Mutating a nanobody against a DUF1801 protein

The target is a DUF1801 domain-containing protein from Oscillospiraceae, possibly just one domain of it: MKELSEVIYKVKTHPWVARFASEYRFPGWYIDTNGCYGCLLSKYWISVFVNDYDKTLDITVDTIGKSGYLDKNLELETAEDDAALAAIARRLMSQYAEKC

The starting nanobody, numbered sequentially along its chain like the target: QVQLQESGGGLVQAGGSLRLSCAKSGRTINIYAMGWFRQAPGKEREFVAAIRWDDGSTNYADSVKGRFTILRDKGMNTAYLQMNSLEPEDTAVYYCAAIRPGYNPTTGASFWGQGTQVTVSS

This is the structural model for those sequences.
């Protein structure tokens, strides 16, 4: 996994992800090498990314395996706008923080 | 709600061929790769083949290299596994996999199909 600082402003970071990240600066969230805006919550990776097919931002929760790669997808959601997506992000952060 | 639907499994004689298909439906999302895994009775699920969605580059397990070919059709959101020169040891449930960035396509996947049985008789 490349360090985020090496790819923060590369072609991979879609303007919609950058806009969302600037408007909703959640503590501990960052844009990773895959252009996803997310955060490590214990053994879970929560992240926001662009869906080029539906032209939306999507949010997922995945587990992290011992190798450091993602292991299992647990949640996949989307919303009609950024405010609704941020509400989903806050709910998922609360839900998976309690599983720590 | 990403849905993967496998088809094309069945019973075939050794030396024969089958083509598996896996259509991705429901919510369409950006993926890194699609792949195939298999699980024989009493064994762990093992990697068979994967294809990168962007450039079509492939990776195969050594046990199937030269006999199996993975293909994709981006327009149809479908991956295929062409299986030639089938052997009884290829008998297994074959699982389609869709792999988002951050996963290792040879060990795991984000979304899995329900599986399709392939049985190779001698």
């Amino acid at each position: 996994m490349k360090e985020l600082s090496e790819v923060i402003y590369k072609v991979k970071t879609h303007p919609w992800v950058a806009r969302f990240a600037s408007e909703y600066r959640f503590p501990g969230w960052y844009i990773d090498t895959n252009g996803c805006y997310g955060c490590l919550l214990s053994k879970y990776w929560i992240s926001v990314f662009v869906n080029d097919y539906d032209k939306t931002l999507d949010i997922t929760v995945d587990t992290i395996g011992k190798s450091g790669y993602l292991d299992k997808n647990l949640e996949l959601e989307t919303a009609e706008d950024d405010a609704a997506l941020a509400a989903i992000a806050r709910r998922l952060m609360s839900q998976y923080a309690e599983k720590c | 709600q990403v849905q993967l639907q496998e088809s094309g499994g069945g019973l075939v004689q050794a030396g024969g061929s089958l083509r598996l298909s896996c259509a991705k439906s429901g919510r369409t999302i950006n993926i890194y790769a699609m792949g195939w895994f298999r699980q024989a009775p009493g064994k762990e699920r093992e990697f068979v083949a994967a294809i990168r969605w962007d450039d079509g580059s492939t990776n195969y397990a050594d046990s199937v290299k030269g006999r199996f070919t993975i293909l994709r059709d981006k327009g149809m959101n479908t991956a295929y596994l062409q299986m030639n020169s089938l052997e009884p040891e290829d008998t297994a449930v074959y699982y389609c996999a869709a792999i988002r960035p951050g996963y290792n396509p040879t060990t795991g996947a984000s979304f899995w199909g329900q599986g399709t049985q392939v049985t190779v008789s001698s």

Every structure and binding call here comes from prediction rather than measurement.

1. What does R27N, in the nanobody's CDR1, do to the starting template? Prediction: the candidate binds far worse. Arg27 forms salt bridges with target Asp54 and Asp58 and rests against Leu76 and Thr78. With asparagine, the model finds no reliable binding arrangement, probably because this short, neutral side chain cannot span the same patch.

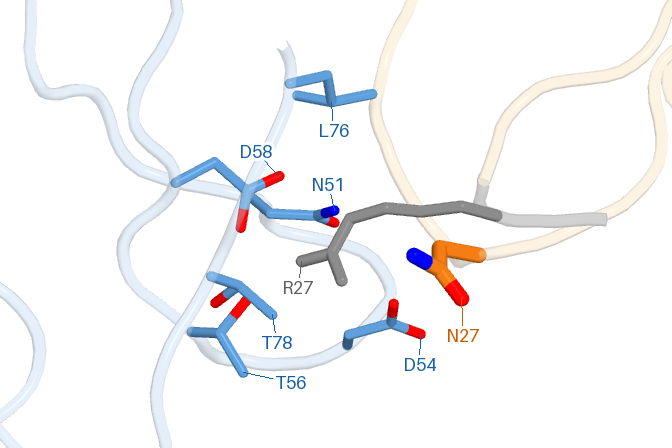
R27N overlaid on the template's pose near target Asp54, Asp58 and Leu76, with the old side chain gray, the new one orange and target residues blue. In every panel, a dashed line is a polar contact in that particular model; the text goes by what most predictions agree on, which may be fewer bonds.

2. How does F111L fare in CDR3? Prediction: it is expected to reduce affinity sharply. The binder's Phe111 lies against Asn73 and Leu76 on the target's strands, and the leucine candidate has no convincing placement. Leucine is also hydrophobic, so the ring's size and flat shape may be what count.

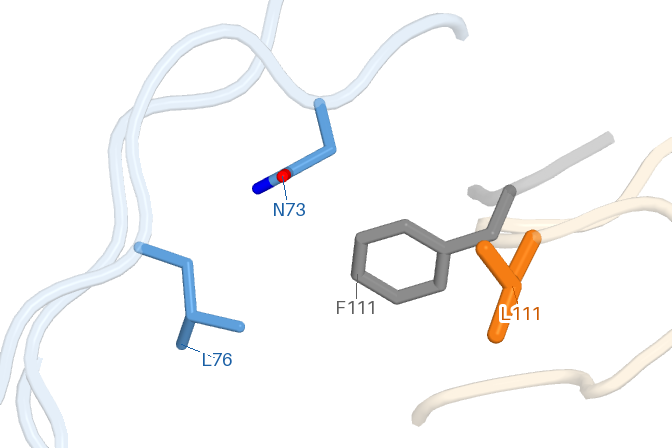
F111L beside target Asn73 and Leu76.

3. What about T28R/A109Y/F111N, spanning CDR1 and CDR3? Prediction: binding is much worse. In the template, Thr28 contacts target Asn51 and Tyr53, Ala109 grazes Asp71, and Phe111 covers Asn73 and Leu76. The candidate cannot be docked with confidence. Losing the ring is a plausible cause, but three simultaneous mutations leave the blame unassigned.

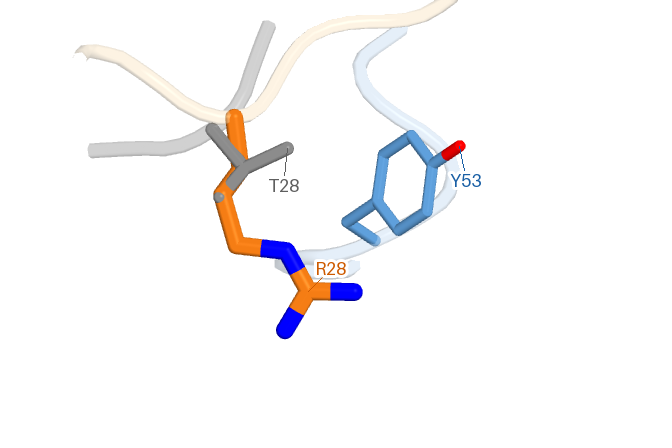
T28R beside target Tyr53.

4. How does CDR3 respond to G102E/Y103N/S110R? Prediction: a large drop in affinity is expected. The binder's Gly102 makes a backbone hydrogen bond with target Leu70, Tyr103 engages Asp62 and the stretch from Leu70 to Asn73, and Ser110 only brushes Asn73. No dependable complex emerges, and the three effects cannot be separated.

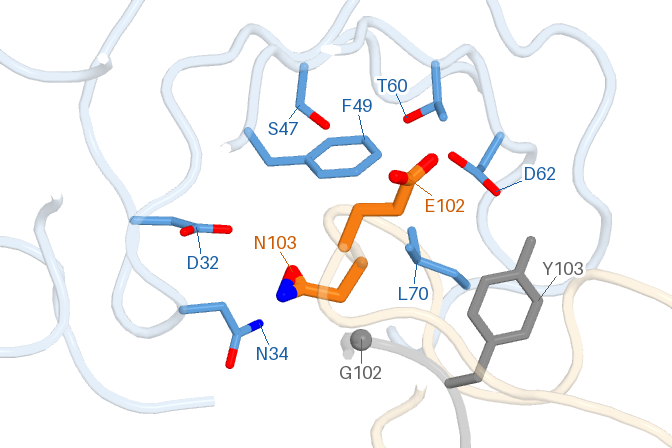
Y103N and G102E overlaid on the template's pose near target Phe49, Asp62 and Leu70.

5. What happens with F111Y? Prediction: the candidate binds worse. The binder's Tyr111 still meets target Asn73 but loses Leu76, and new contacts between binder Arg100 and target Thr60 do not compensate. The added hydroxyl may push the ring away from its hydrophobic partner. Together with the leucine result, this suggests a close fit for phenylalanine.

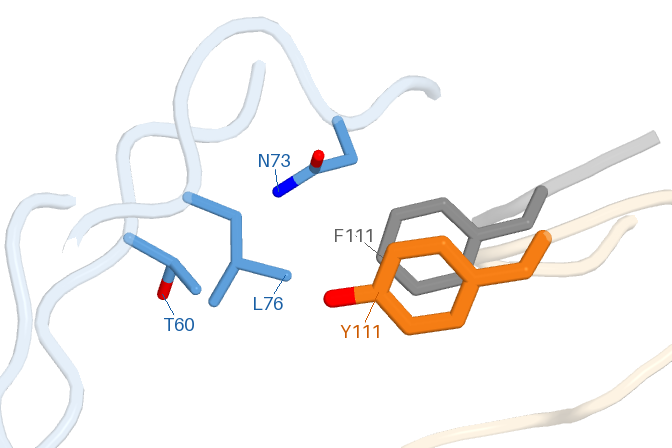
F111Y among target Thr60, Asn73 and Leu76.

6. What is the effect of G102L alone? Prediction: it is expected to reduce affinity greatly. Gly102 binds target Leu70 backbone to backbone, whereas the leucine candidate settles into no trustworthy position. Glycine takes little room and permits unusual backbone angles, either of which could be needed to bring CDR3 this close.

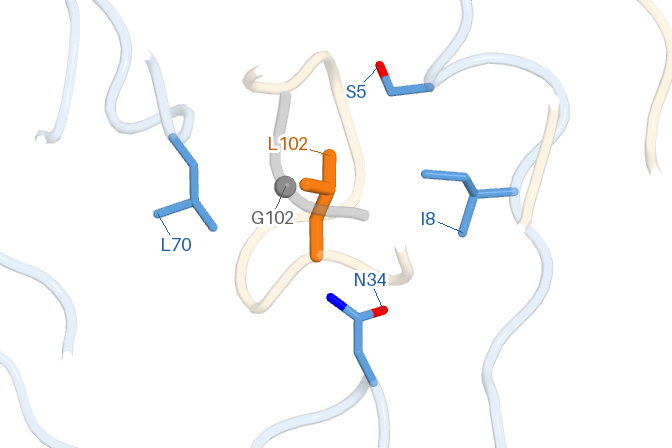
G102L near target Ile8, Asn34 and Leu70.

7. How does T28R do by itself? Prediction: this candidate binds better and becomes the template. Like threonine, the binder's Arg28 hydrogen-bonds through its backbone to target Asn51 and leans on Tyr53, but it adds a salt bridge to Asp54. Binder Asn30 gives up a hydrogen bond to the Val50 backbone. A long, positive side chain seems to suit this acidic loop, so candidate 3 probably suffered from its other mutations.

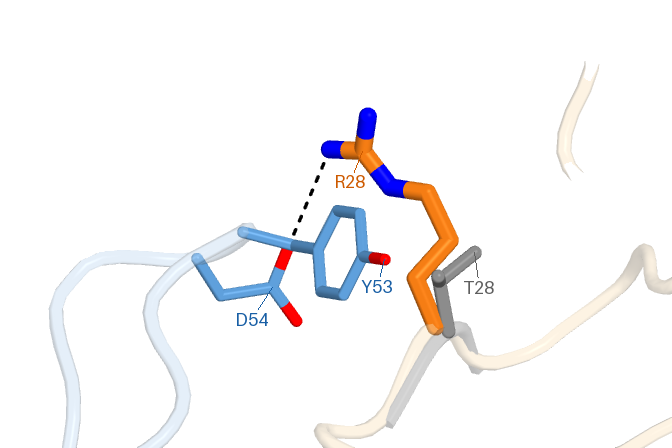
T28R beside target Tyr53 and Asp54.

8. What does N30S/P101R/T106A do to the new template? Prediction: binding is far worse. The binder's Asn30 hydrogen-bonds to both the side chain and backbone of target Asp52, Pro101 sits against Asn34, and Thr106 has no consistent partner. The candidate's placement is uncertain. Shortening Asn30 or replacing the rigid proline could each be responsible.

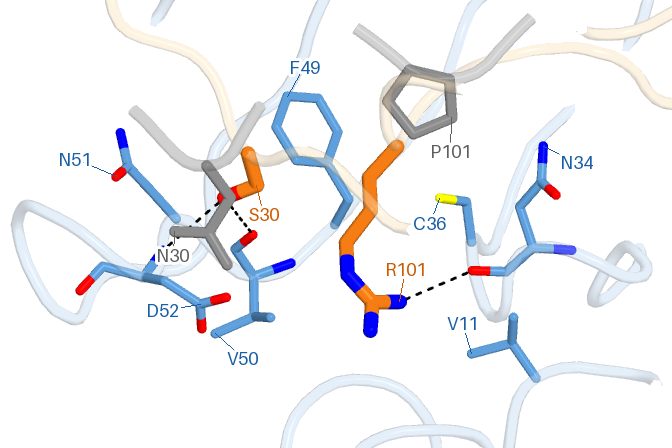
N30S and P101R near target Asn34, Phe49 and Asp52.

9. What comes of A109K in CDR3? Prediction: affinity is expected to fall steeply. Ala109 makes only glancing contact with target Asp71, yet lysine leaves the model without a credible complex. The contacts do not explain this, although a long side chain might disturb the loop's shape.

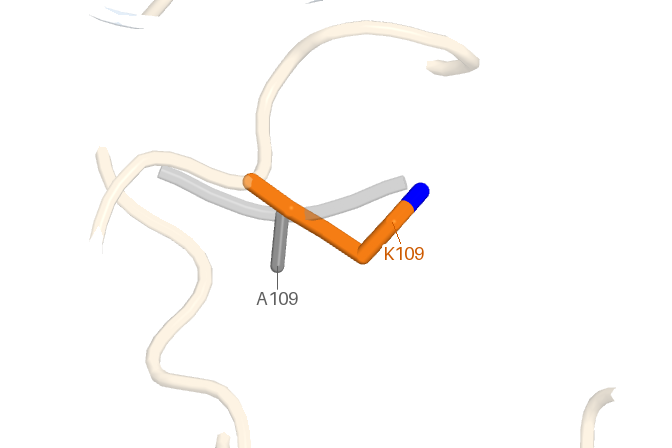
A109K overlaid on the template's pose, with no target residue close enough to draw.

10. How does N30D fare in CDR1? Prediction: the candidate binds worse. The hydrogen bonds from binder Asn30 to target Asp52 disappear, Asp30 merely skims Val50 and Tyr53, and the nanobody shifts. Aspartate has nearly the same shape as asparagine, but it lacks the amide donor and probably repels Asp52.

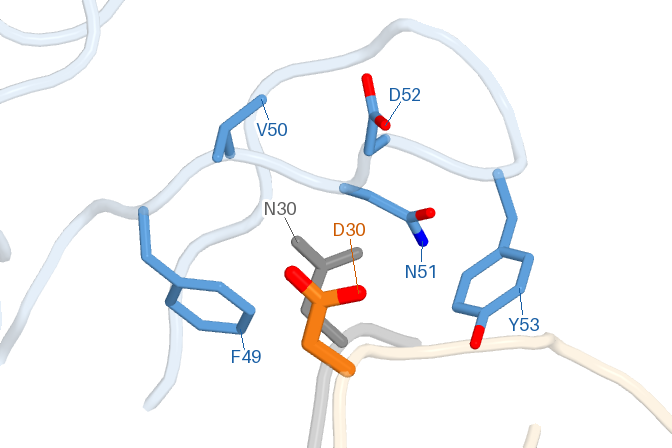
N30D near target Val50, Asp52 and Tyr53.

11. What about I29S/N59Y/P105W, one mutation in each CDR? Prediction: the set is expected to reduce affinity severely. In the template, Ile29 lightly touches target Asn51, Tyr53, Asp58 and Leu76, while Asn59 rests on target Leu4 and Pro105 grazes it. The candidate yields no reliable arrangement. A lost hydrophobic side chain or crowding by two new rings might explain it.

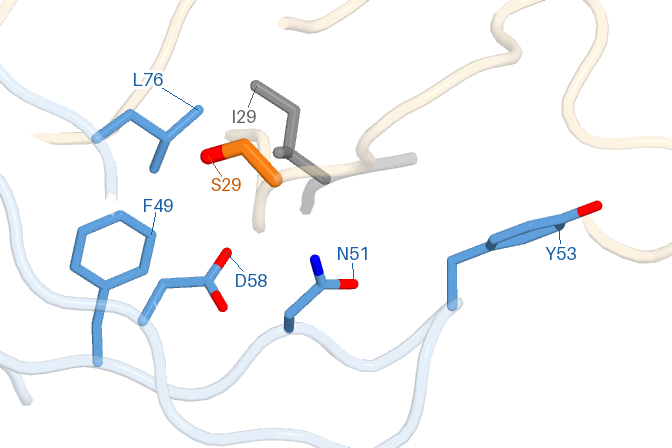
I29S among target Phe49, Asn51, Tyr53, Asp58 and Leu76.

12. What does R27L do? Prediction: binding is much worse. The binder's Leu27 keeps the contact with target Leu76 but loses Thr78 and the salt bridges to Asp54 and Asp58. Neighbouring Arg28 loses its bridge to Asp54 too. Hydrophobic contact alone appears insufficient here, since leucine offers the aspartates no partner.

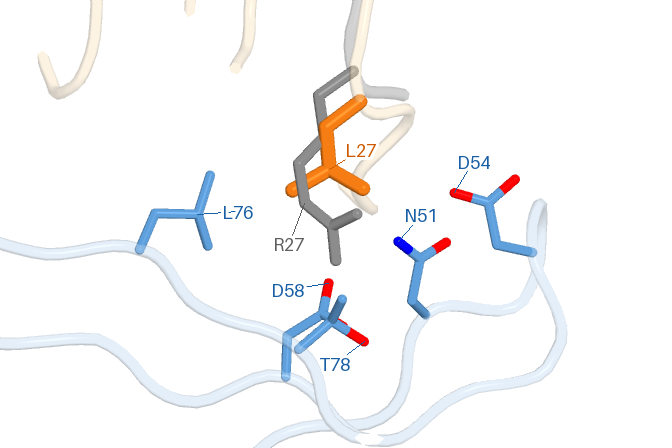
R27L near target Asp54, Asp58, Leu76 and Thr78.

13. How does the binder respond to D54Y/P101Y/N104S, in CDR2 and CDR3? Prediction: it binds far worse. Binder position 54, previously without a steady partner, now meets target His14, Pro15 and Asp52. Tyr101 adds Cys36 and Phe49 to proline's contact with Asn34, and Ser104 stays on Tyr69. However, the nanobody moves, and its Arg28 and Asn30 lose backbone-mediated hydrogen bonds to Asn51 and Asp52. The new packing may come at the expense of CDR1's fit.

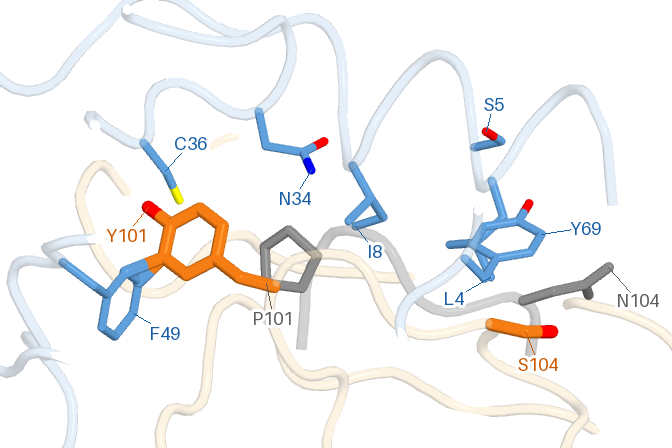
P101Y and N104S near target Asn34, Cys36, Phe49 and Tyr69.

14. What happens with Y103I in CDR3? Prediction: a large loss of affinity is expected. Tyr103 hydrogen-bonds to target Asp62 and the backbone of Lys72 and Asn73, while lying against Asp62, Leu70, Asp71 and Lys72. Isoleucine just brushes Leu70. The binder repositions, gaining contacts through Thr107 and Ser110 but losing those of Pro101 and Gly102. Tyrosine's broad ring and hydroxyl seem to anchor the loop.

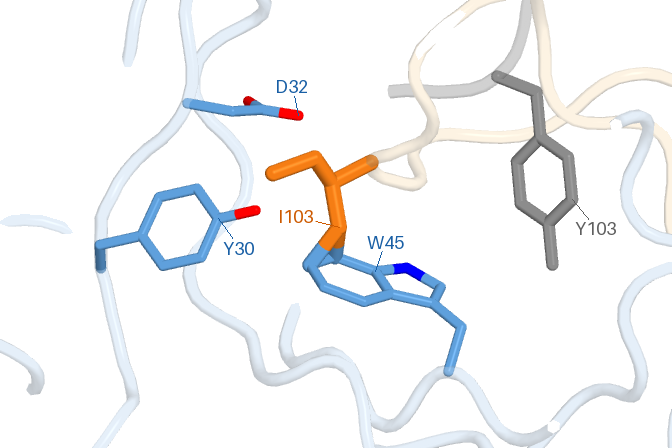
Y103I, with the old binder overlaid on the new pose, near target Tyr30, Asp32 and Trp45.

15. How does R27Y compare with the template? Prediction: it binds about as well, and the template keeps arginine. The binder's Tyr27 trades the salt bridges for hydrogen bonds to target Asn51 and Asp58 and still covers Leu76 and Thr78, while Ile29 gains contact with Phe49. Charge therefore looks optional. Unlike asparagine or leucine, tyrosine combines a long body with a polar tip.

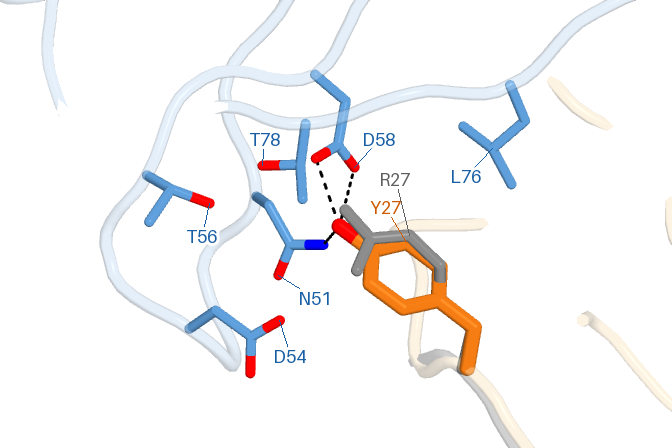
R27Y among target Asn51, Asp58, Leu76 and Thr78.

16. What is the effect of N104I in CDR3? Prediction: the candidate binds much worse. Asn104 rests against target Tyr69, but Ile104 ends up loosely near Ile8, Tyr30 and Asp32 to Asn34 as the nanobody shifts. Binder Arg28 also loses its salt bridge to Asp54. A branched, nonpolar residue may favor a different loop shape.

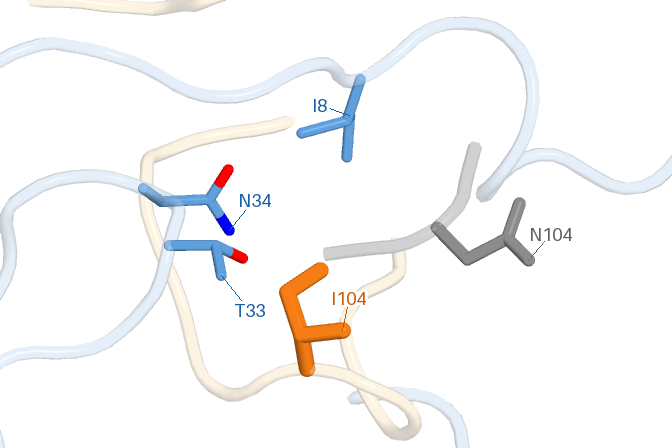
N104I, with the old binder overlaid on the new pose, near target Ile8, Thr33 and Asn34.

17. What does G108S do in CDR3? Prediction: it is expected to enhance affinity, and it joins T28R in the template. Gly108 has no lasting target contact, whereas Ser108 nestles against target Asp71 and hydrogen-bonds to its backbone. A small polar side chain apparently fits beside this strand without displacing existing contacts.

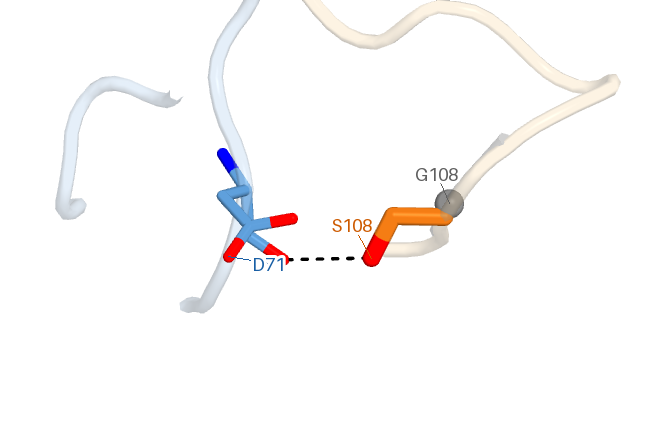
G108S beside target Asp71.

18. What comes of D54R in the binder's CDR2? Prediction: binding is essentially unchanged, and the mutation is not kept. Neither aspartate nor arginine makes steady contact with the target. Positive charge seems to offer little without a partner in reach.

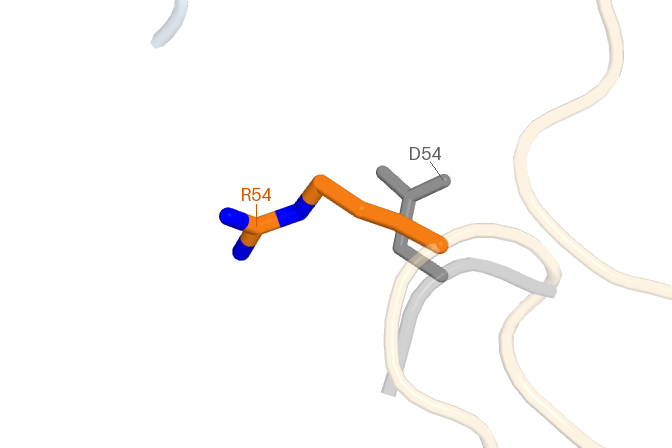
D54R, with no target residue close enough to draw.

19. How does R27K/Y32K/A109G fare? Prediction: the candidate binds better and becomes the template. Arg27 by now bridges only to target Asp58, whereas Lys27 reaches both Asp54 and Asp58, keeps Leu76 and hydrogen-bonds to Thr78. Binder position 32 still lacks a steady partner, Gly109 grazes Asp71 as alanine did, and Arg100 loses its salt bridge to Asp62. Lys27 shows the clearest contact gains, but no candidate isolates its contribution.

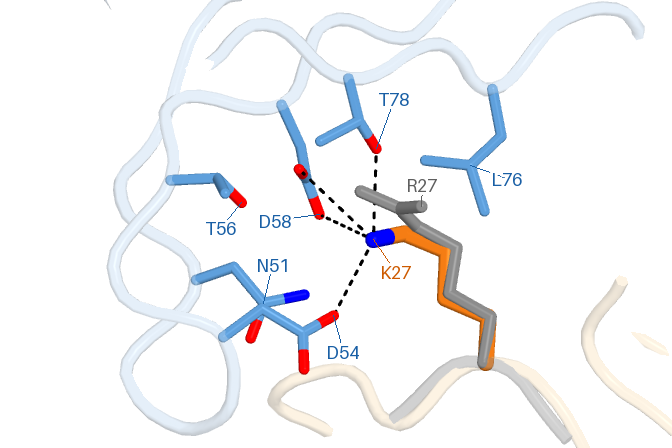
R27K among target Asp54, Asp58, Leu76 and Thr78.

The best design carries R27K/T28R/Y32K/G108S/A109G and is predicted to bind far better than the start, with a confidently modelled interface: QVQLQESGGGLVQAGGSLRLSCAKSGKRINIKAMGWFRQAPGKEREFVAAIRWDDGSTNYADSVKGRFTILRDKGMNTAYLQMNSLEPEDTAVYYCAAIRPGYNPTTSGSFWGQGTQVTVSS

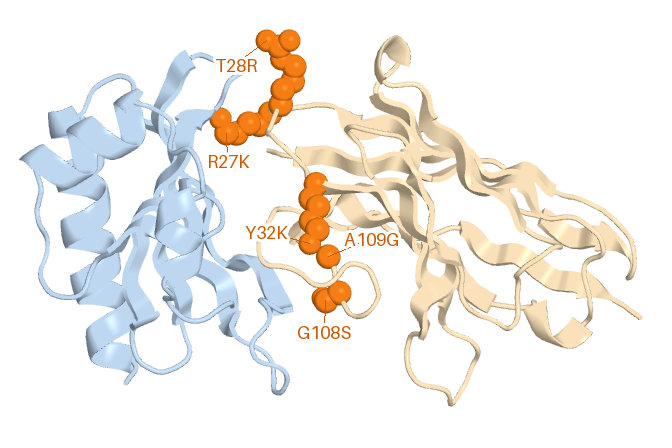
The whole final complex, with the target pale blue, the binder pale orange and side chains that differ from the start as orange spheres.

The predictions favor a binder that holds this target with both CDR1 and CDR3. In CDR1, position 27 wants a long side chain with a polar tip, such as lysine, arginine or tyrosine, to reach target Asp58 while lying on Leu76. Arginine suits position 28 beside target Tyr53, although its salt bridge to Asp54 is absent from the final model. Binder Ile29 covers target Phe49 and Leu76, and Asn30 supplies a neutral hydrogen-bond donor for Asp52.

In CDR3, the models favor Gly102 against the target's Leu70 backbone, Tyr103 between Asp62 and the Leu70 to Asn73 stretch, Asn104 on Tyr69, Ser108 at Asp71, and Phe111 on Asn73 and Leu76. Binder Arg100 and Pro101 add packing against target Phe49 and Asn34, and position 109 seems best kept small.

The predictions argue against asparagine or leucine at binder position 27, negative charge at 30, bulk at 102 or 109, and aliphatic replacements at 103, 104 or 111. Extra contacts are unlikely to help if making them moves either loop off its established hydrogen bonds.